# Reshaping an antibody's interface with acyl carrier protein

The target is acyl carrier protein from Bacillota: MAFDKIREIIVEQLKVDIDSVTMNTDLLKDLEADSLDAAEILVAIEEEYDIEIPEEEADKFQKVADIVNYVEENR

The starting antibody Fv, numbered sequentially along each chain, is: VH: EVQLVQSGAEVKKPGSSVKVSCKASGGSLYKHSVSWVRQAPGQGLEWMGAIQPALDTTNYAQKFQGRVTITADESTSTAYMELSSLRSEDTAVYYCARQRPGPHPLAYWGQGTLVTVSS VL: NFMLTQPHSVSESPGKTVTISCTRSSGSITREDVQWYQQRPGSAPTTVIYEYNKRPSGVPDRFSGSIDSSSNSASLTISGLKTEDEADYYCQSFDRSTRALVFGGGTKLTVL

The two are predicted to dock like this:
């Protein structure tokens, strides 16, 4: 459920094909996002769901699934 | 409804500085990007720079690097733009505008602040 | 680093259609989204098109946007022109390498 909106946010921020974003996608390695791109995506997600993602939790994220799971657990 | 309200018009002498404020009501600036855009009389829009408070980042157009400082105060939901070493060609209307961080449209604009630089 | 070039002015009669171009000087027009703003005299700009061809709520469907990769340009098209469409129009894109916003020079639309 959160995946669809999170994918939409990623597509809008990175200007990538929607089909290139799956639960197993790595933003940095697969989509060539830099660390600033990733931070902007996380801020947009925080705004969408009215949540806080601490830096130490964000540092553990490798795949889109990690972000989706965190959002589902903290929304 | 988010509204951006800017400080009033100013008349400045060459060589001085001006600081324009931009206060958000009905919303916050913290998780957004606030850009400053100016427009000289009869001229087009010119981007000056932006701040992303939640990301603790600021970026400036090369033309203004060294003369512009953009800051934000989270507790008052207010952004500021300070332009130093003013010249007559800095006479313009200065706008603040809020956007989502990154390559998104400037969705909310302040009413503009006229800064006149004259001797 | 790139520039966006627009015609200085365009004019057309009420009820007709006008197209305003926005040509990118280097790199593909498709790399970053293009927005269009309308600025009426004495007012702040407002968004009329975002992401090349999307309309914000409240913008009439006679405003449309398009891109042309062969000319490396974006276009704003206004059909069924009304006198209230008389305004300045700006295209805008994003320079990801500098994270700067880039505006076109603006186009004055006159409705005769």
């Amino acid at each position: 459920m959160a995946f669809d909106k999170i994918r939409e946010i990623i597509v809008e921020q990175l200007k990538v094909d929607i089909d290139s974003v799956t639960m197993n996608t790595d933003l940095l390695k697969d989509l060539e996002a830099d660390s600033l791109d990733a931070a902007e995506i996380l801020v947009a997600i925080e705004e969408e769901y009215d949540i806080e993602i601490p830096e130490e939790e964000a540092d553990k994220f490798q795949k889109v699934a990690d972000i989706v799971n965190y959002v589902e657990e903290n929304r | 409804e988010v509204q951006l309200v800017q400080s009033g018009a100013e008349v400045k002498k060459p060589g001085s500085s001006v600081k324009v404020s931009c206060k958000a009501s009905g919303g916050s600036l913290y998780k957004h990007s606030v850009s400053w855009v100016r427009q000289a009389p009869g001229q087009g829009l010119e981007w000056m720079g932006a701040i992303q408070p939640a990301l603790d980042t600021t970026n400036y157009a090369q033309k203004f690097q060294g003369r512009v400082t953009i800051t934000a105060d989270e507790s008052t939901s207010t952004a500021y733009m300070e332009l130093s070493s003013l010249r007559s060609e800095d006479t313009a209307v200065y706008y603040c505008a809020r956007q989502r961080p990154g390559p998104h449209p400037l969705a909310y604009w302040g009413q503009g602040t006229l800064v006149t630089v004259s001797s | 680093n790139f520039m966006l070039t627009q015609p200085h002015s365009v004019s057309e009669s009420p009820g007709k259609t006008v197209t305003i171009s926005c040509t990118r000087s280097s790199g593909s027009i498709t790399r970053e989204d293009v927005q269009w703003y309308q600025q009426r005299p004495g007012s702040a700009p407002t968004t009329v098109i975002y992401e090349y061809n999307k309309r914000p709520s409240g913008v009439p469907d006679r405003f449309s946007g398009s891109i042309d990769s062969s000319s490396n340009s974006a276009s704003l098209t206004i059909s069924g022109l009304k006198t209230e469409d008389e305004a300045d129009y700006y295209c805008q894109s994003f320079d990801r390498s500098t994270r700067a916003l880039v505006f076109g020079g603006g186009t004055k639309l006159t409705v005769l």

All structures and effects on binding described here are computed predictions, with no experimental test behind them.

## The light chain around target K15

What does light D33I do in CDR-L1?

Prediction: The variant ranks lower than its parent, the starting design, which stays in place. Light D33 lies against target K15 and forms a salt bridge with it. Isoleucine cannot pair with that charge, which may explain the drop, but the variant has no reliable modeled pose to confirm it.

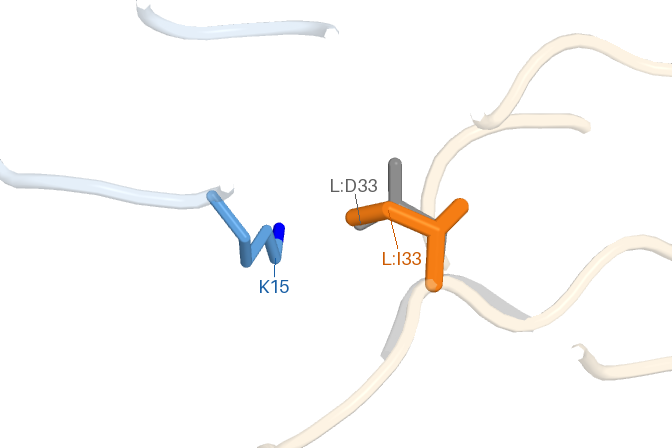
Light D33I overlaid on the parent's pose near target K15, with the old side chain gray, the new one orange and the target blue. Dashes in these pictures mark polar contacts in a single prediction; the text counts only contacts that most of the models share.

What about light Y52D, in CDR-L2?

Prediction: This design ranks far higher and becomes the parent. The tyrosine only grazes target K15, whereas the aspartate makes a salt bridge to it. A negative charge near the lysine's tip seems more useful here than a loosely engaged ring.

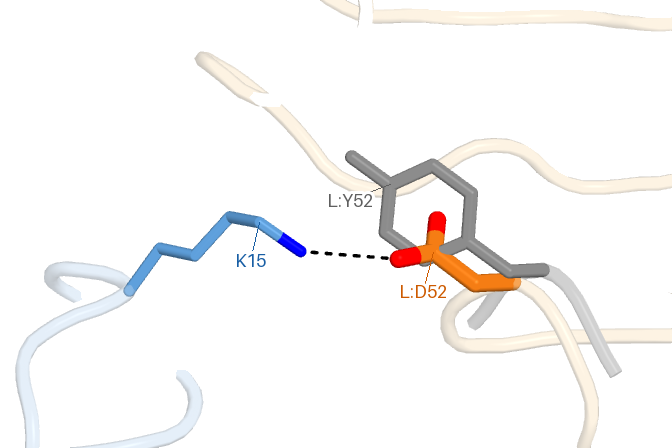
Light Y52D beside target K15.

## Both chains near target E12

How does heavy R100L fare in CDR-H3?

Prediction: It is a much poorer predicted binder, so the arginine stays. Heavy R100 forms a salt bridge with target E12, while leucine rests against target E47 instead. Heavy H104 also loses its packing against target E12, although heavy P101 gains contact with target V43. The new packing apparently cannot make up for the lost hold on E12.

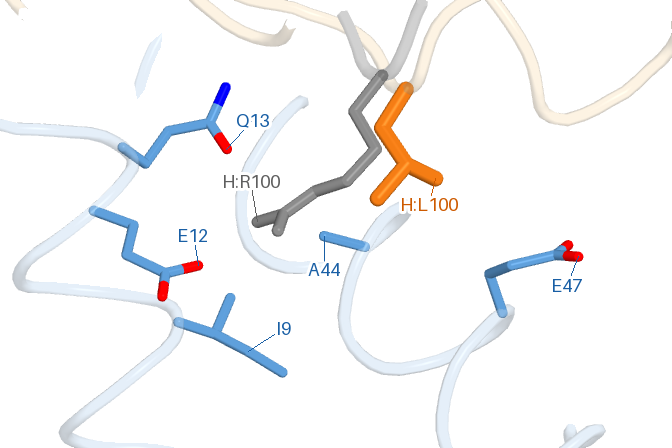
Heavy R100L with target I9, E12, Q13, A44 and E47.

What happens when light D33K reverses a charge?

Prediction: The variant is predicted to bind much more weakly and is set aside. The parent's salt bridge from light D33 to target K15 is no longer possible. Repulsion between the two lysines is a plausible cause, though the new complex is too uncertain to read.

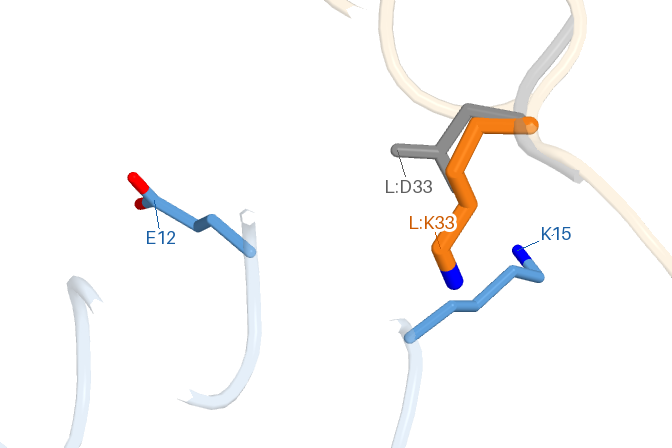
Light D33K overlaid on the parent's pose, with target E12 and K15.

And an aromatic ring at the same position, light D33F?

Prediction: This is a far better predicted binder, and it is carried forward. Phenylalanine gives up the salt bridge and packs against target E12 and K15, while light T30 and E32 gain backbone hydrogen bonds to K15.

Glutamate and lysine have hydrocarbon stems beneath their charged tips, and a flat ring may cover these better than branched isoleucine does. Light D52 also supplies a charge partner for target K15. The isoleucine trial lacked that partner, so shape may not be the whole difference.

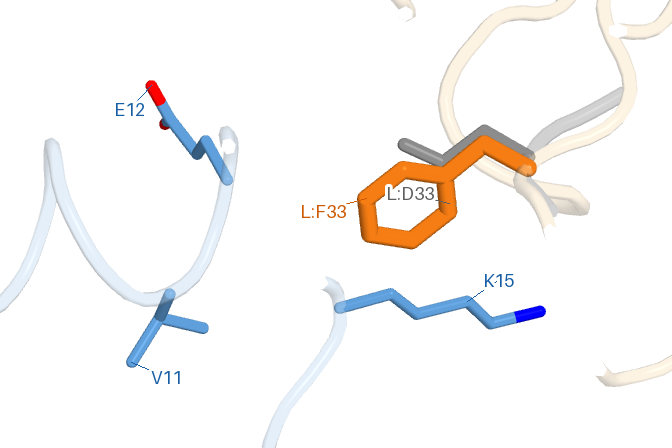
Light D33F with target V11, E12 and K15.

## The CDR3 loops around target Q13 and D37

What does a ring do in CDR-L3, as light R96F?

Prediction: The design ranks far below the parent and is dropped. Light R96 makes both a salt bridge with target D37 and a hydrogen bond to the backbone of target Q13. A phenylalanine side chain can make neither, and no dependable pose emerges for this variant.

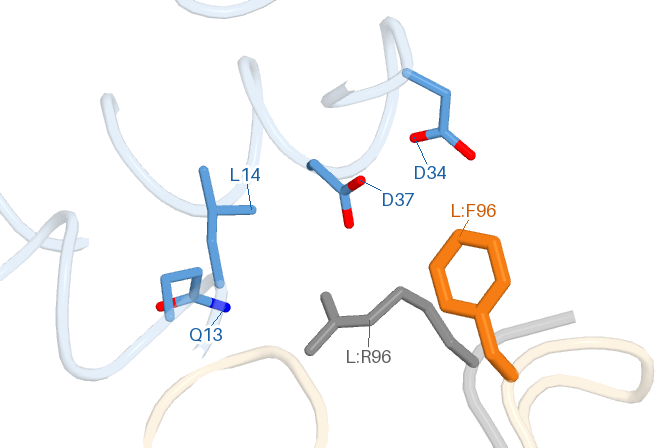
Light R96F overlaid on the parent's pose, with target Q13, L14, D34 and D37.

How does the small, polar replacement light R96S compare?

Prediction: Much weaker binding is predicted, and the parent stands. Serine can form hydrogen bonds, but it is uncharged and probably too short to link target Q13 and D37 as arginine does. Its actual contacts cannot be assigned with confidence.

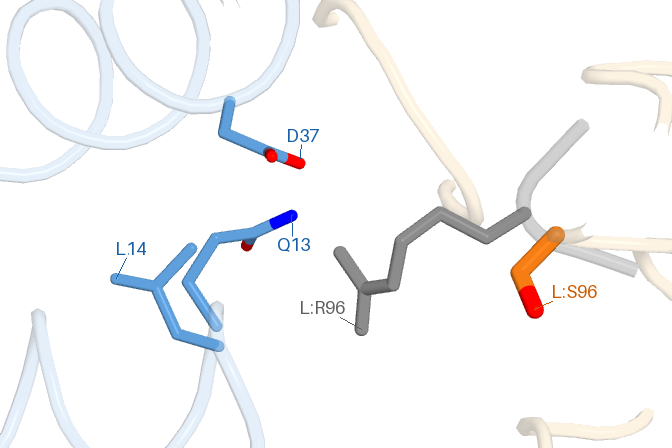
Light R96S with target Q13, L14 and D37.

What follows from heavy P103Y in CDR-H3?

Prediction: It ranks lower and is not kept. The proline sits against target Q13, while tyrosine only brushes target E12 and Q13. Target Q13 also loses its backbone hydrogen bond with heavy P101 and its packing with heavy H104. New contacts from heavy Q52 and L55 to target E40, and from heavy P101 to target V43, do not appear to compensate.

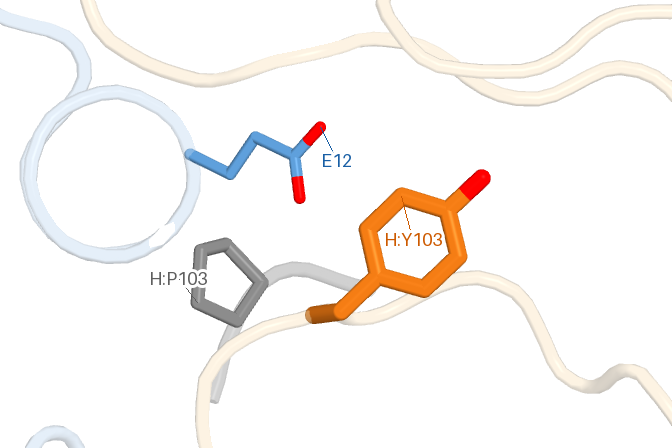
Heavy P103Y near target E12, with the parent overlaid on the variant's pose.

What if the replacement is heavy P103L?

Prediction: This too is a poorer predicted binder, so proline remains. Leucine makes only glancing contact with target E12. Heavy Q52 and L55 again pick up target E40, and heavy P101 again loses its backbone hydrogen bond to target Q13. The shared pattern suggests that proline's rigid ring holds the loop in a shape that suits Q13.

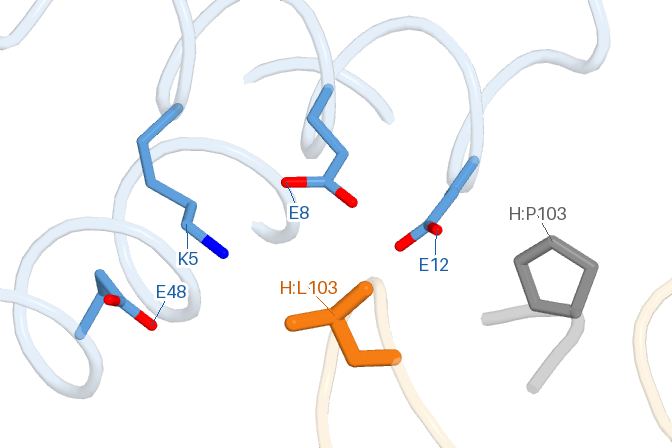
Heavy P103L with target K5, E8, E12 and E48, with the parent overlaid on the variant's pose.

What is the effect of adding a side chain next door, with heavy G102K?

Prediction: The variant ranks far lower, leaving the parent unchanged. Glycine scarcely meets target Q13 and E40. Lysine adds a hydrogen bond to the backbone of Q13, and heavy Q52 and L55 gain contacts with E40. These gains do not explain the result. The loop may need glycine's small size or backbone freedom.

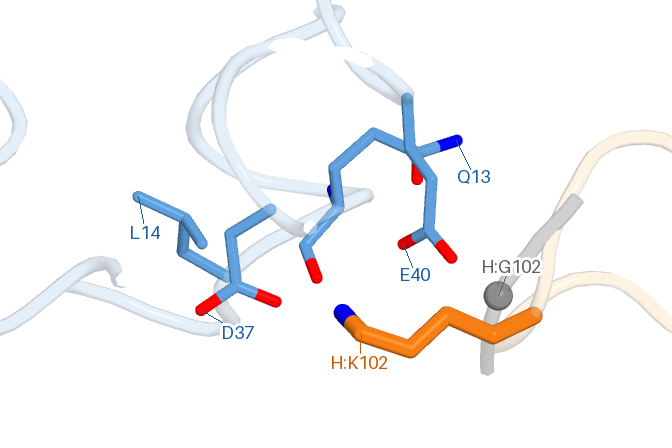
Heavy G102K with target Q13, L14, D37 and E40.

Back in CDR-L3, how does light R96Q do?

Prediction: It is predicted to bind far more weakly, and arginine is retained. Glutamine hardly reaches target D37 and lacks the old hydrogen bond to target Q13. Light R99 also loses its salt bridge to D37, and heavy K31 loses contact with target E47 and E52, although light K54 gains a salt bridge with target E12. Together with phenylalanine and serine, this suggests that the position needs both reach and positive charge.

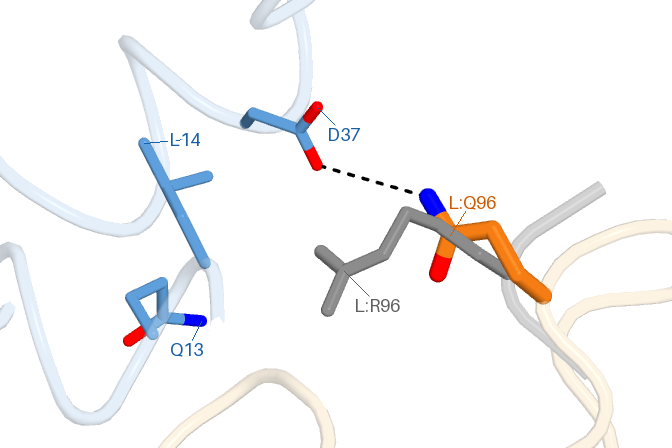
Light R96Q with target Q13, L14 and D37.

## CDR-H1 and the loops across the interface

What happens when heavy H32F and heavy R100G come together?

Prediction: The pair ranks far lower and is discarded. In the parent, heavy H32 lies against target E47, while heavy R100 pairs with target E12 and hydrogen-bonds to target Q13. The variant's placement is uncertain. Losing the arginine is a reasonable suspect given heavy R100L, but neither replacement is tested alone.

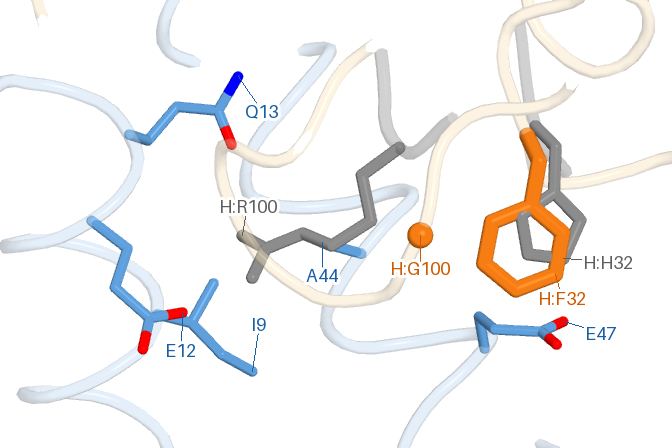
Heavy H32F and R100G overlaid on the parent's pose, with target I9, E12, Q13, A44 and E47.

How about heavy G102K with light D52Q?

Prediction: The result is a much poorer predicted binder, and neither replacement is kept. The pair removes the glycine near target Q13 and E40 along with the charge that pairs with target K15. No trustworthy pose shows what takes their place. Heavy G102K already ranks far lower alone, so the share due to light D52Q is unknown.

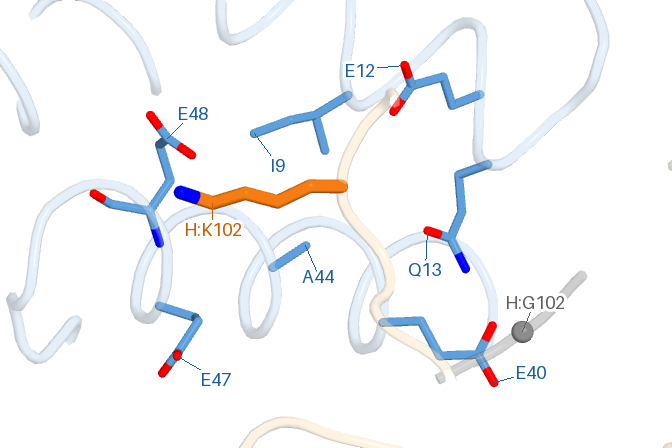
Heavy G102K overlaid on the parent's pose, with target residues including E12, Q13 and E40.

What do heavy K31H and H32Y do side by side in CDR-H1?

Prediction: This design is predicted to bind more tightly and becomes the parent. Heavy K31 makes salt bridges with target E46 and E52 and a hydrogen bond to the backbone of target I51. Histidine trades these for hydrogen bonds to target E46 and E47, while keeping the packing against V43, E46 and E47.

Heavy Y32 preserves its position's contact with target E47 and adds a hydrogen bond. Well-placed hydrogen bond donors may suit this acidic helix better than a flexible lysine, though the gain can only be credited to the pair.

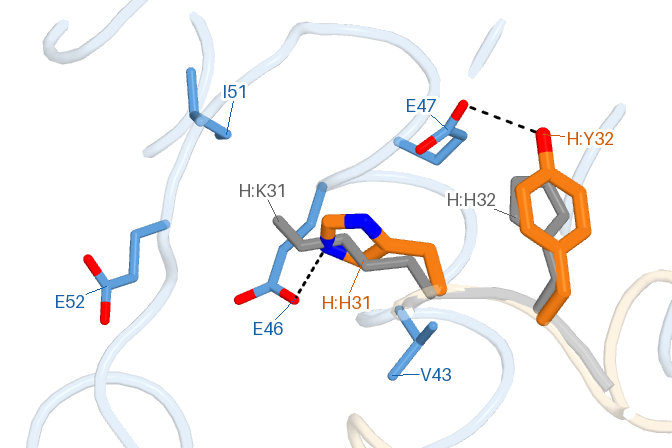
Heavy K31H and H32Y with target V43, E46, E47, I51 and E52.

Where does heavy H104T with light T30E land?

Prediction: It ranks far lower, so the parent stays. Heavy H104 nestles against target E12 and Q13 and hydrogen-bonds to Q13, which threonine only skims. Light E30 keeps the backbone hydrogen bond to target K15, but heavy H31 loses its hydrogen bonds to target E46 and E47. The contacts point toward the loss of heavy H104, though the added glutamate could also matter.

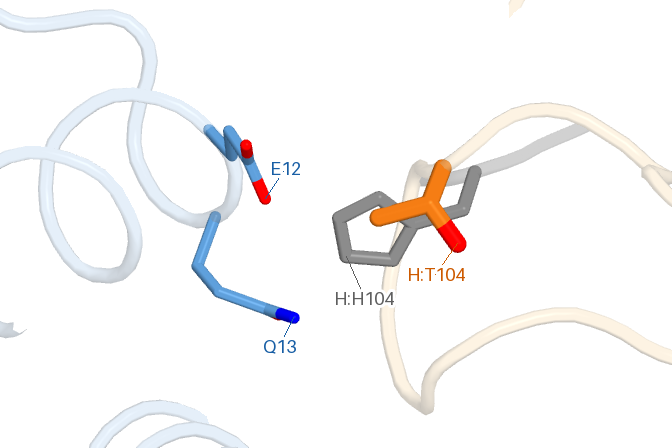
Heavy H104T with target E12 and Q13.

## The whole interface

The best design carries light Y52D, light D33F, heavy K31H and heavy H32Y. It ranks far higher than the start, and its interface is modeled with confidence.

Its sequence is: VH: EVQLVQSGAEVKKPGSSVKVSCKASGGSLYHYSVSWVRQAPGQGLEWMGAIQPALDTTNYAQKFQGRVTITADESTSTAYMELSSLRSEDTAVYYCARQRPGPHPLAYWGQGTLVTVSS VL: NFMLTQPHSVSESPGKTVTISCTRSSGSITREFVQWYQQRPGSAPTTVIYEDNKRPSGVPDRFSGSIDSSSNSASLTISGLKTEDEADYYCQSFDRSTRALVFGGGTKLTVL

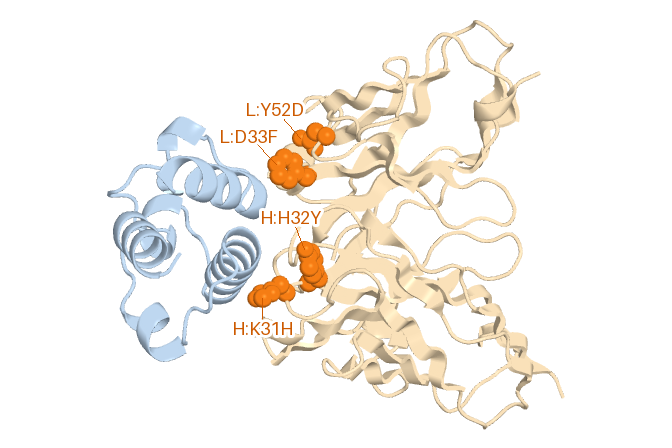
The final complex, with the target pale blue, the antibody pale orange and the side chains that differ from the start as orange spheres.

On this largely acidic target, the predictions favor charges matched to particular partners. Light R96 and R99 engage target D37, with R99 also reaching target D34 and E40. Target K15 is best served by an acid at light 52 and an aromatic ring at light 33.

In the heavy chain, the predictions favor H31 and Y32 together as hydrogen-bonding rings along target E46 and E47, with heavy A54 and L55 providing nonpolar contact at target V43. They also favor leaving heavy R100 through H104 intact near target E12 and Q13, including the glycine and prolines.

The changes to avoid are removing arginine from light 96 or heavy 100, placing lysine at light 33 or heavy 102, and swapping heavy P103 for a larger side chain, even when new contacts appear elsewhere.